Substitutions in an antibody Fv against a DUF4287 protein

The target is a DUF4287 domain-containing protein from a Chloroflexota bacterium.

Target sequence: MTLQDHLADPKFRSYITNIEAKTGNGPDDFIRLARKKGFLEPGVKAGPIIEWLNKDFGLGRGHAMAVVVVLRTAGGK

Starting Fv, numbered sequentially along each chain: VH: EVQLVQSGAEVKKPGESLKISCKGSGYTFTSYYMSWVRQMPGKGLEWMGFIHPELSITNYAPSFQGQVTISADKSISTAYLQWSSLKASDTAMYYCARGLSRSNPKVLGSWGQGTLVTVSS VL: DIQMTQSPSSLSASVGDRVTITCRASQSIDNRLAWYQQKPGKAPKLLIYAASSLQSGVPSRFSGSGSGTDFTLTISSLQPEDFATYYCQQDDILPLTFGQGTKVEIK

Here is the predicted structure of the unmutated complex.
């Protein structure tokens, strides 16, 4: 699914909106930051990404999982 | 024209409360983040935090978390910075600053004229 | 937090000189770097964002360069109205952080 496909879901869109309001980061910002961390490489697991999002951005698990979905749309398969 | 007009200078004593304001005009107030920036006398700039005025969601720099409250009243296009109990070390110039664009909110594109807060006994 | 270190802390130059100010980030911030000018008694003014993009209304003698950790603001021909303190600021991650400032004095 593309990012646009996910954004059609109102619940997912609300998560992205609230994450952006809290962090000042939209999807493209998280993609850029994740690329610097190597989190867009094929086979990278969600656990380390969720830990990074919690520690560095204060995101709870639900919001962190929404960002993981964003990263998966941009990263390797 | 984007304008940010701040409330006037304040002279306070330690322990007093204070709420200073920043009124935005010439743009859709709720569409842009508003930051507060402190400049202590003779010192550089310190980002204190920002608010998303539509959602009232805030983010504070760690050294300011719990020290001040950032809020907004979208019905009058005004952001606020508030202390419950001022300290002499709060003496500084305080600026409000609007994000450059909706997609670039962490660059401070427009600035208010500043509010000087002096706290002395 | 990302530390931003400016160099020099101050400088004196003559009208017409080329002035260069540098800013170093404690970690890579890609091109997420802005420059501000602050004149005595006035609010800061945005000059440059995204390391090299000139803000509308800012004279073309101002330019910015760099990426990663090292950034430069250049004033190609210093004018009397450029007497000010200049700050860099990273906008990569919160909290937003500024360099300590560079005071430019006209000889």
């Amino acid at each position: 699914m593309t990012l646009q496909d996910h954004l059609a879901d109102p619940k997912f869109r609300s998560y992205i909106t609230n994450i952006e309001a809290k962090t000042g980061n939209g999807p493209d910002d998280f993609i850029r930051l994740a690329r610097k961390k190597g989190f867009l490489e094929p086979g990278v697991k969600a656990g380390p990404i969720i830990e990074w999002l919690n520690k560095d951005f204060g995101l709870g698990r639900g919001h962190a999982m929404a960002v993981v979905v964003v990263l998966r749309t941009a990263g390797g398969k | 024209e984007v304008q940010l007009v701040q409330s006037g200078a304040e002279v306070k004593k330690p322990g007093e409360s204070l709420k200073i304001s920043c009124k935005g005009s010439g743009y859709t107030f709720t569409s842009y983040y508003m930051s507060w920036v402190r400049q202590m006398p003779g010192k550089g700039l310190e980002w204190m935090g920002f608010i998303h005025p539509e959602l009232s969601i805030t983010n504070y720099a760690p050294s300011f978390q719990g020290q001040v409250t950032i809020s907004a009243d979208k019905s009058i296009s005004t952001a606020y910075l508030q202390w419950s109990s001022l300290k002499a070390s709060d003496t500084a110039m305080y600026y409000c600053a609007r994000g450059l664009s909706r997609s670039n909110p962490k660059v401070l594109g427009s600035w208010g004229q500043g509010t000087l807060v002096t706290v002395s006994s | 937090d990302i530390q931003m270190t400016q160099s020099p802390s101050s400088l004196s130059a003559s009208v017409g000189d080329r002035v260069t100010i540098t800013c170093r980030a404690s970690q890579s911030i890609d091109n997420r770097l802005a420059w501000y000018q602050q004149k005595p008694g006035k609010a800061p003014k945005l000059l440059i964002y995204a390391a090299s993009s000139l803000q509308s209304g800012v004279p073309s003698r101002f330019s910015g360069s760099g990426s990663g950790t090292d950034f430069t603001l250049t004033i190609s021909s210093l004018q009397p109205e450029d007497f000010a303190t200049y700050y860099c600021q990273q906008d990569d991650i919160l909290p937003l952080t500024f360099g300590q400032g560079t005071k430019v004095e006209i000889k």

All structures and binding outcomes here are computed predictions, with no measured affinities behind them.

1. VH Pro53, in CDR-H2, makes no lasting contact with the target. Would Pro53Val be a step backward for predicted binding? No, it is a step forward, and this candidate becomes the running best. Valine makes no lasting contact either, so the interface does not explain the gain. Replacing the rigid proline may let the loop settle more favorably.

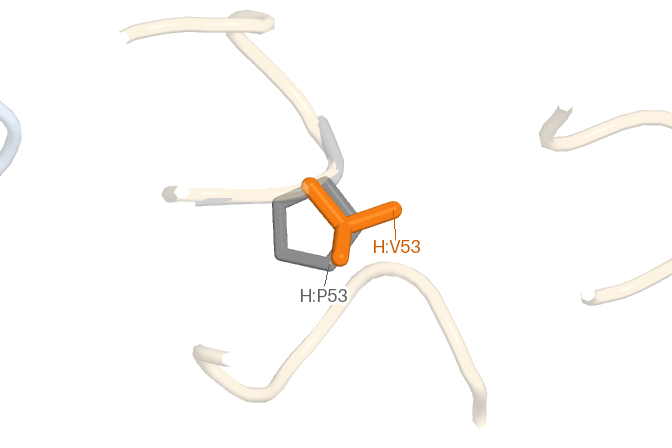
VH Pro53Val, with the old side chain gray and the new one orange; target residues, blue in these close-ups, are too distant to appear here. Dashes in these pictures mark polar contacts in a single prediction; the text counts only contacts that most of the models share.

2. Neither VL Asn31 in CDR-L1 nor VL Asp91 in CDR-L3 steadily touches the target. How does predicted affinity change with Asn31Asp and Asp91Ser? It rises, and both substitutions are carried forward. The new residues also lack steady contacts. Elsewhere, VH Lys106 comes to rest against target Gly24, and VL Arg32 loses its salt bridge to target Asp29. The benefit seems indirect and cannot be assigned to either substitution.

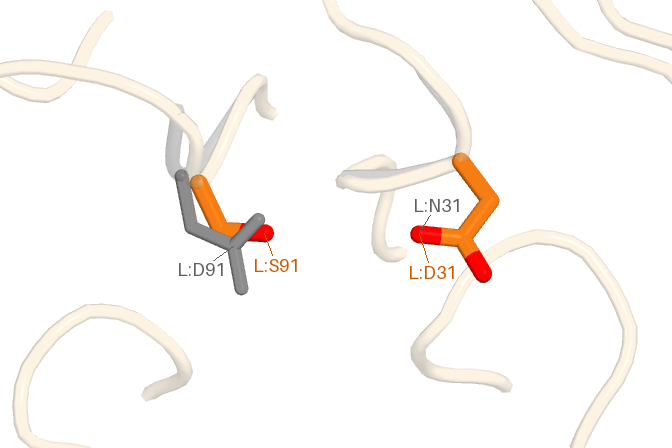
VL Asn31Asp and Asp91Ser, with no target residue near enough to be drawn.

3. VH Lys106, in CDR-H3, lies against target Gly24 and hydrogen-bonds to Asn25, while VL Ile93, in CDR-L3, meets target Leu33. If VH Lys106His and VL Ile93Lys are introduced, what happens to binding? It is predicted to decrease sharply, and the running best stands. No reliable bound structure emerges, so the new contacts are unknown. Histidine may lack the reach of lysine, or a charge may be unwelcome beside the hydrophobic target Leu33.

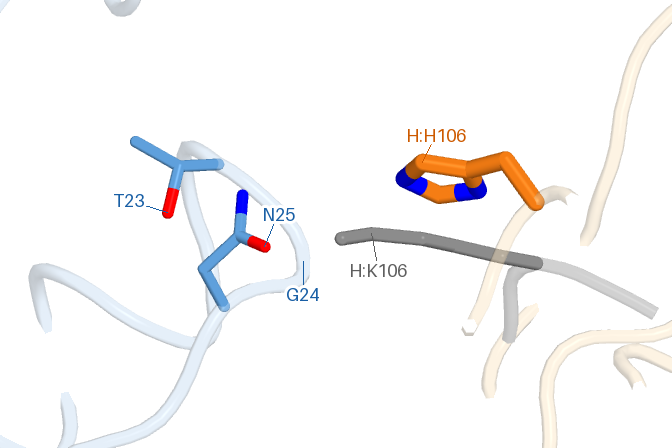
VH Lys106His with target Thr23, Gly24 and Asn25.

4. VH Ile57, in CDR-H2, rests on target Ala21 and Lys22. VL Arg32, in CDR-L1, lies against the target's own Arg32 despite their like charges. Would VH Ile57Val with VL Arg32Tyr set this binder back? Yes, predicted binding worsens, and neither is kept. Valine retains the isoleucine's partners, and tyrosine both touches and hydrogen-bonds to target Arg32. However, the VH Thr58 backbone loses its hydrogen bond to target Lys22, and VH Pro105 loses its packing with target Gly24. These losses may outweigh any relief of charge repulsion.

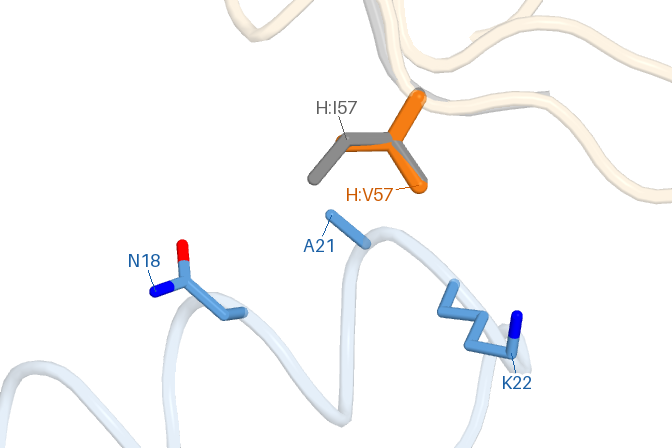
VH Ile57Val with target Asn18, Ala21 and Lys22.

5. In CDR-H2, VH Phe50 skims target Ala21 through Gly24, and VH Leu55 grazes target Thr17, Asn18 and Ala21. What change in predicted affinity follows Phe50Trp and Leu55Asn? It falls steeply, and the candidate is dropped. Tryptophan presses against target Thr23 and Gly24, while asparagine stays as peripheral as leucine. The VH Thr58 hydrogen bond and VH Pro105 packing again disappear. The larger ring may displace the target, though its effect is not isolated.

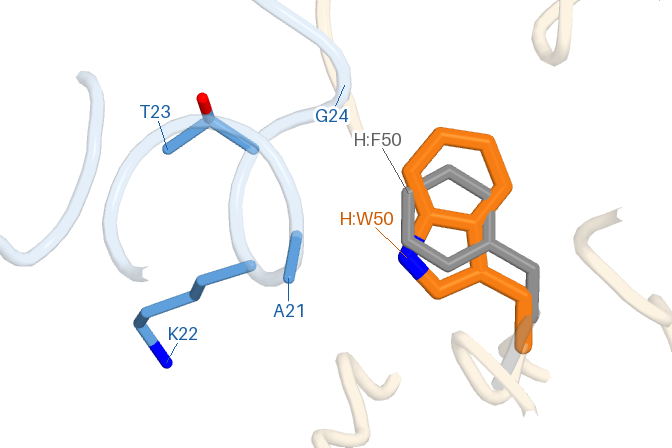
VH Phe50Trp with target Ala21, Lys22, Thr23 and Gly24.

6. VH Tyr33, in CDR-H1, hydrogen-bonds to the backbone of target Glu20 and covers Ala21. Suppose Tyr33Leu is made alone: what happens to binding? Modelled binding decreases greatly, so tyrosine stays. Leucine only brushes target Gly24. VH Leu55 settles onto target Thr17 and Asn18, but the VH Thr58 bond and VH Pro105 packing are lost. This stretch of helix appears to suit a flat ring that can donate a hydrogen bond, and leucine offers neither feature.

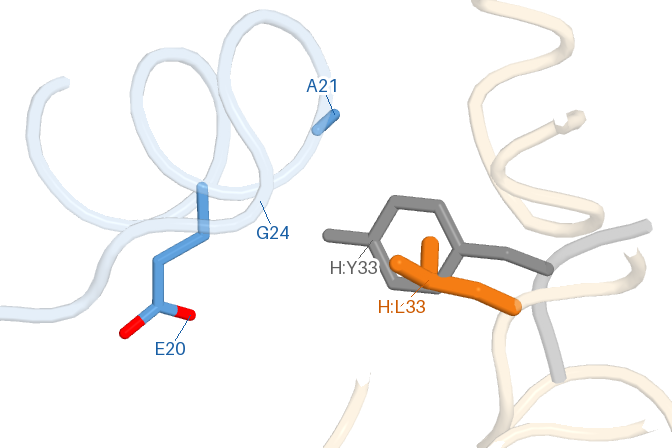
VH Tyr33Leu with target Glu20, Ala21 and Gly24.

7. VH Tyr33 thus still engages target Glu20 and Ala21, with VH Leu55 at the fringe of the same helix. Would Tyr33Trp with Leu55Tyr be a step backward? No, the prediction is more like standing still, and the running best is unchanged. Tryptophan spreads over target Glu20, Ala21 and Gly24 and hydrogen-bonds to the Ala21 backbone. VH Tyr55 meets target Thr17, and VH Phe50 gains packing with target Lys22. Tryptophan plausibly fills the old tyrosine's role as an aromatic donor, yet the added contacts bring no clear gain.

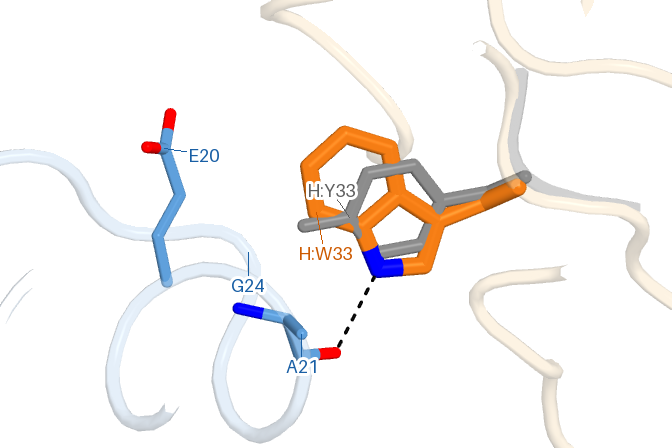
VH Tyr33Trp with target Glu20, Ala21 and Gly24.

8. VH Pro105, in CDR-H3, sits against Gly24 in a target loop. How does predicted affinity respond to Pro105Thr? It falls, and proline is retained. Threonine makes only glancing contact with that glycine. Because glycine has no side chain, its backbone is open to close approach, and the compact proline ring probably fits there better while also stiffening CDR-H3.

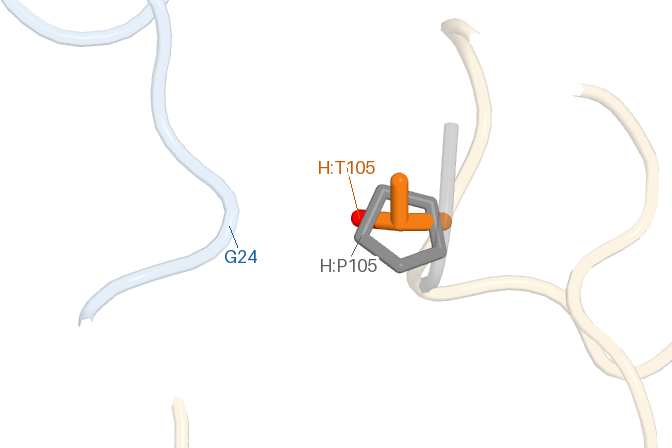
VH Pro105Thr with target Gly24.

9. VH Tyr33 bonds to the target Glu20 backbone and covers Ala21, while VL Ser28, in CDR-L1, hydrogen-bonds through its own backbone to target Lys36. What happens to binding with VH Tyr33His and VL Ser28Gly? It is predicted to increase, making this candidate the running best. Histidine rests on target Ala21 and bonds to its backbone, and glycine preserves the bond to target Lys36. VH Ile57 also reaches target Asn18, while VH Lys106 leaves target Gly24 and nears the like-charged target Arg32. Histidine fits the idea of an aromatic donor, but either substitution could supply the gain.

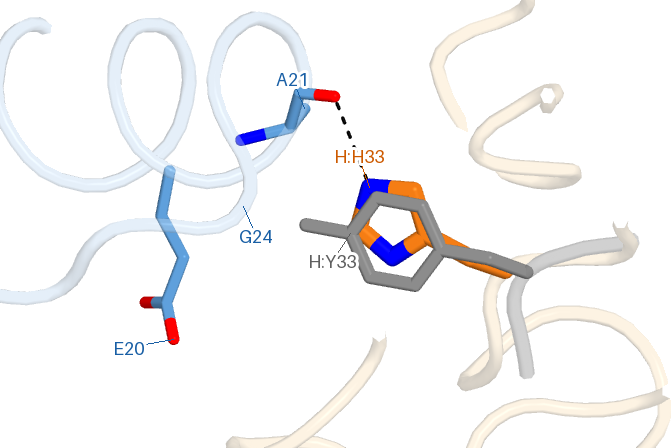
VH Tyr33His with target Glu20, Ala21 and Gly24.

10. VL Ile29, in CDR-L1, lightly touches target Arg32 and Lys36, and VL Asp92, in CDR-L3, forms salt bridges with both. Would Ile29Asp with Asp92Leu cost this binder ground? Yes, computed binding worsens, and the pair is discarded. Leucine meets target Leu33 but cannot form salt bridges, and the new aspartate finds no steady partner. VL Asp30 also loses its bridge to target Lys36, while VH Lys106 returns to target Gly24. Negative charge apparently needs precise placement at this basic patch.

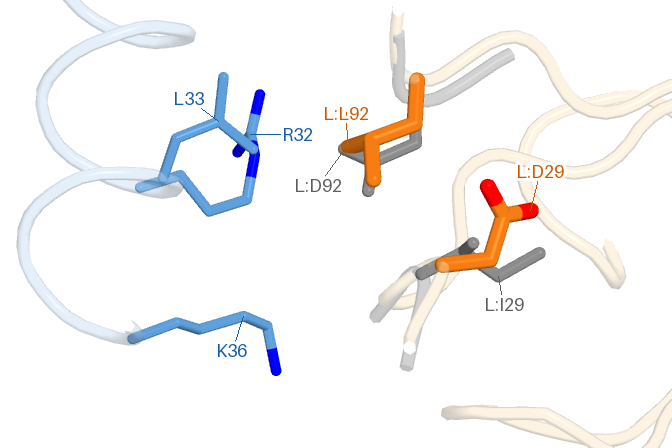
VL Asp92Leu and Ile29Asp with target Arg32, Leu33 and Lys36.

11. VL Ile29 still skirts target Arg32 and Lys36, and VL Arg32 still lies against target Arg32. What do VL Ile29Val and Arg32Tyr do to predicted affinity? It drops by a wide margin, and neither is adopted. Valine just reaches target Lys36, while tyrosine again touches and hydrogen-bonds to target Arg32. Packing is lost between VH Phe50 and target Gly24, and between VL Asp30 and target Arg32. The tyrosine may unsettle other contacts, as it may in candidate 4, but each time it comes with an isoleucine-to-valine substitution that could be responsible.

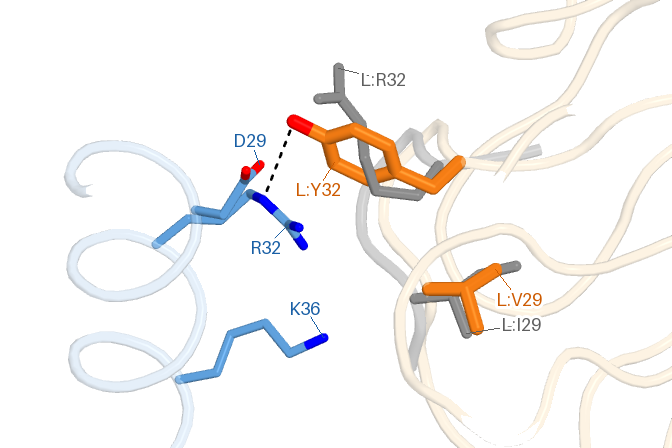
VL Arg32Tyr and Ile29Val with target Asp29, Arg32 and Lys36.

12. VH Leu55 has only faint contact with target Thr17, Asn18 and Ala21. If Leu55Met is introduced, what becomes of binding? It is expected to stay about where it is, so leucine remains. The flexible methionine lies along target Thr17 and Asn18, while VH Ile57 loses its contact with that asparagine. One contact may simply be traded for another.

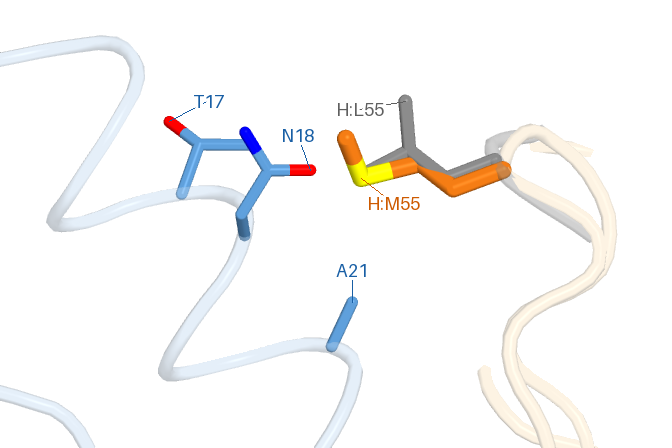
VH Leu55Met with target Thr17, Asn18 and Ala21.

13. VH Lys106 hydrogen-bonds to target Asn25 and sits near target Arg32. VL Asp30, in CDR-L1, nestles against target Arg32 and Lys36, forming salt bridges with both. Would VH Lys106Ser with VL Asp30Trp be a setback? Yes, predicted binding is far worse, and the running best holds. The complex is too uncertain for new contacts to be read. Tryptophan cannot replace the charge pairing, and serine is probably too short to reach target Asn25, so either could contribute.

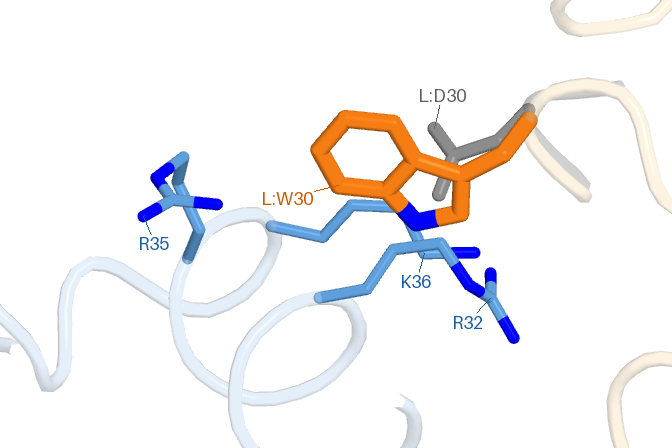
VL Asp30Trp, overlaid on the earlier design's pose, with target Arg32, Arg35 and Lys36.

14. VH Leu55 grazes target Thr17, Asn18 and Ala21, and VH Ser103, in CDR-H3, brushes target Glu20. What change in predicted affinity results from Leu55Ile and Ser103Ile? It declines, and both are left behind. VH Ile55 keeps the same faint contacts, while VH Ile103 has no steady partner. Such small contact changes do not explain the decline.

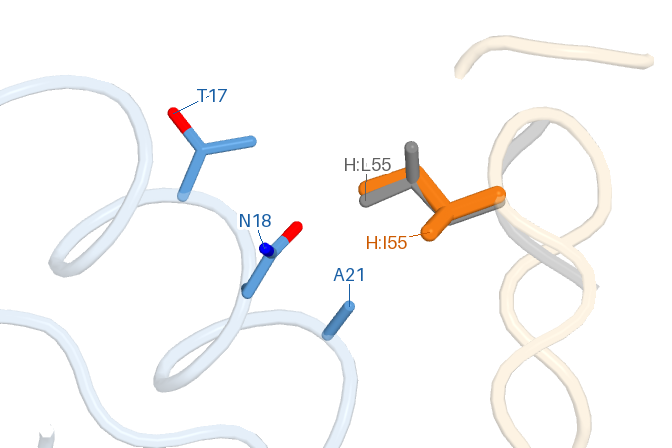
VH Leu55Ile with target Thr17, Asn18 and Ala21.

15. VH Phe50 now rests against target Lys22 and Gly24, and VH Arg102, in CDR-H3, just reaches target Glu20. With Phe50Pro and Arg102Asn, what happens to binding? Modelled binding decreases, and the candidate is set aside. Proline makes no lasting contact, while asparagine keeps the light touch on target Glu20. VH Leu55 and Lys106 gain packing with target Asn18 and Gly24 respectively, but VH Thr58 loses its bond to target Lys22. Removal of the phenyl ring is a plausible cause, though it is not tested alone.

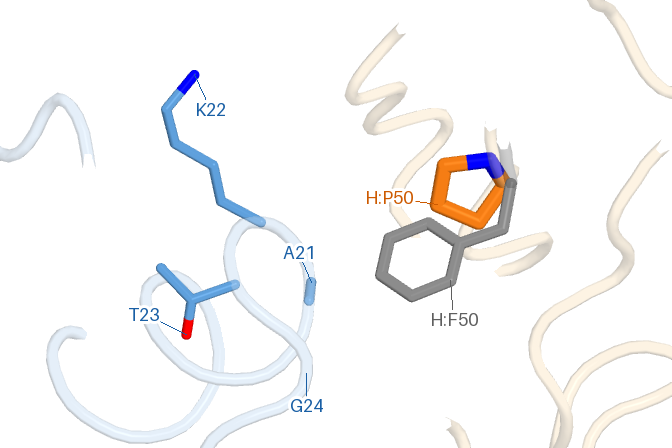
VH Phe50Pro with target Ala21, Lys22, Thr23 and Gly24.

The overall best is candidate 9, which carries VH Tyr33His and Pro53Val together with VL Ser28Gly, Asn31Asp and Asp91Ser. Its predicted binding is far better than that of the starting Fv, and its interface is modelled with confidence.

Final sequence: VH: EVQLVQSGAEVKKPGESLKISCKGSGYTFTSYHMSWVRQMPGKGLEWMGFIHVELSITNYAPSFQGQVTISADKSISTAYLQWSSLKASDTAMYYCARGLSRSNPKVLGSWGQGTLVTVSS VL: DIQMTQSPSSLSASVGDRVTITCRASQGIDDRLAWYQQKPGKAPKLLIYAASSLQSGVPSRFSGSGSGTDFTLTISSLQPEDFATYYCQQSDILPLTFGQGTKVEIK

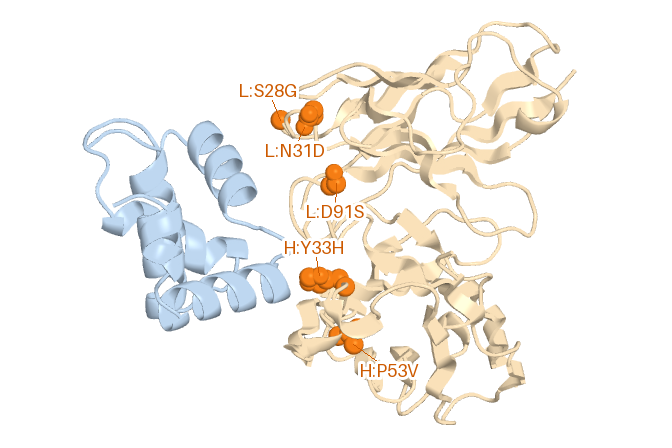
The whole final complex, with the target pale blue, the binder pale orange and side chains that differ from the start as orange spheres.

Around target Ala21 through Asn25, the predictions favor close packing and hydrogen bonds from VH. Position 33 suits an aromatic donor such as histidine, tyrosine or tryptophan, and position 105 suits proline against target Gly24. The best design also keeps VH Phe50, His52 and Ile57 for packing, VH Thr58 and Asn59 bonded to target Lys22, and the long VH Lys106 reaching target Asn25.

From VL, they favor aspartates at 30 and 92 facing target Arg32 and Lys36, with hydrophobic Ile93 and Leu94 against target Leu33 and Thr23. This evidence comes from paired substitutions, and VL Leu94 is untested.

The predictions argue most directly against leucine at VH 33 and threonine at VH 105. Less certainly, they disfavor removing those VL aspartates, replacing VH Phe50 or Lys106, and placing tyrosine at VL 32. Extra packing at VH 55 brings no clear benefit, whereas every candidate seen to lose the VH Thr58 backbone bond is predicted to bind worse.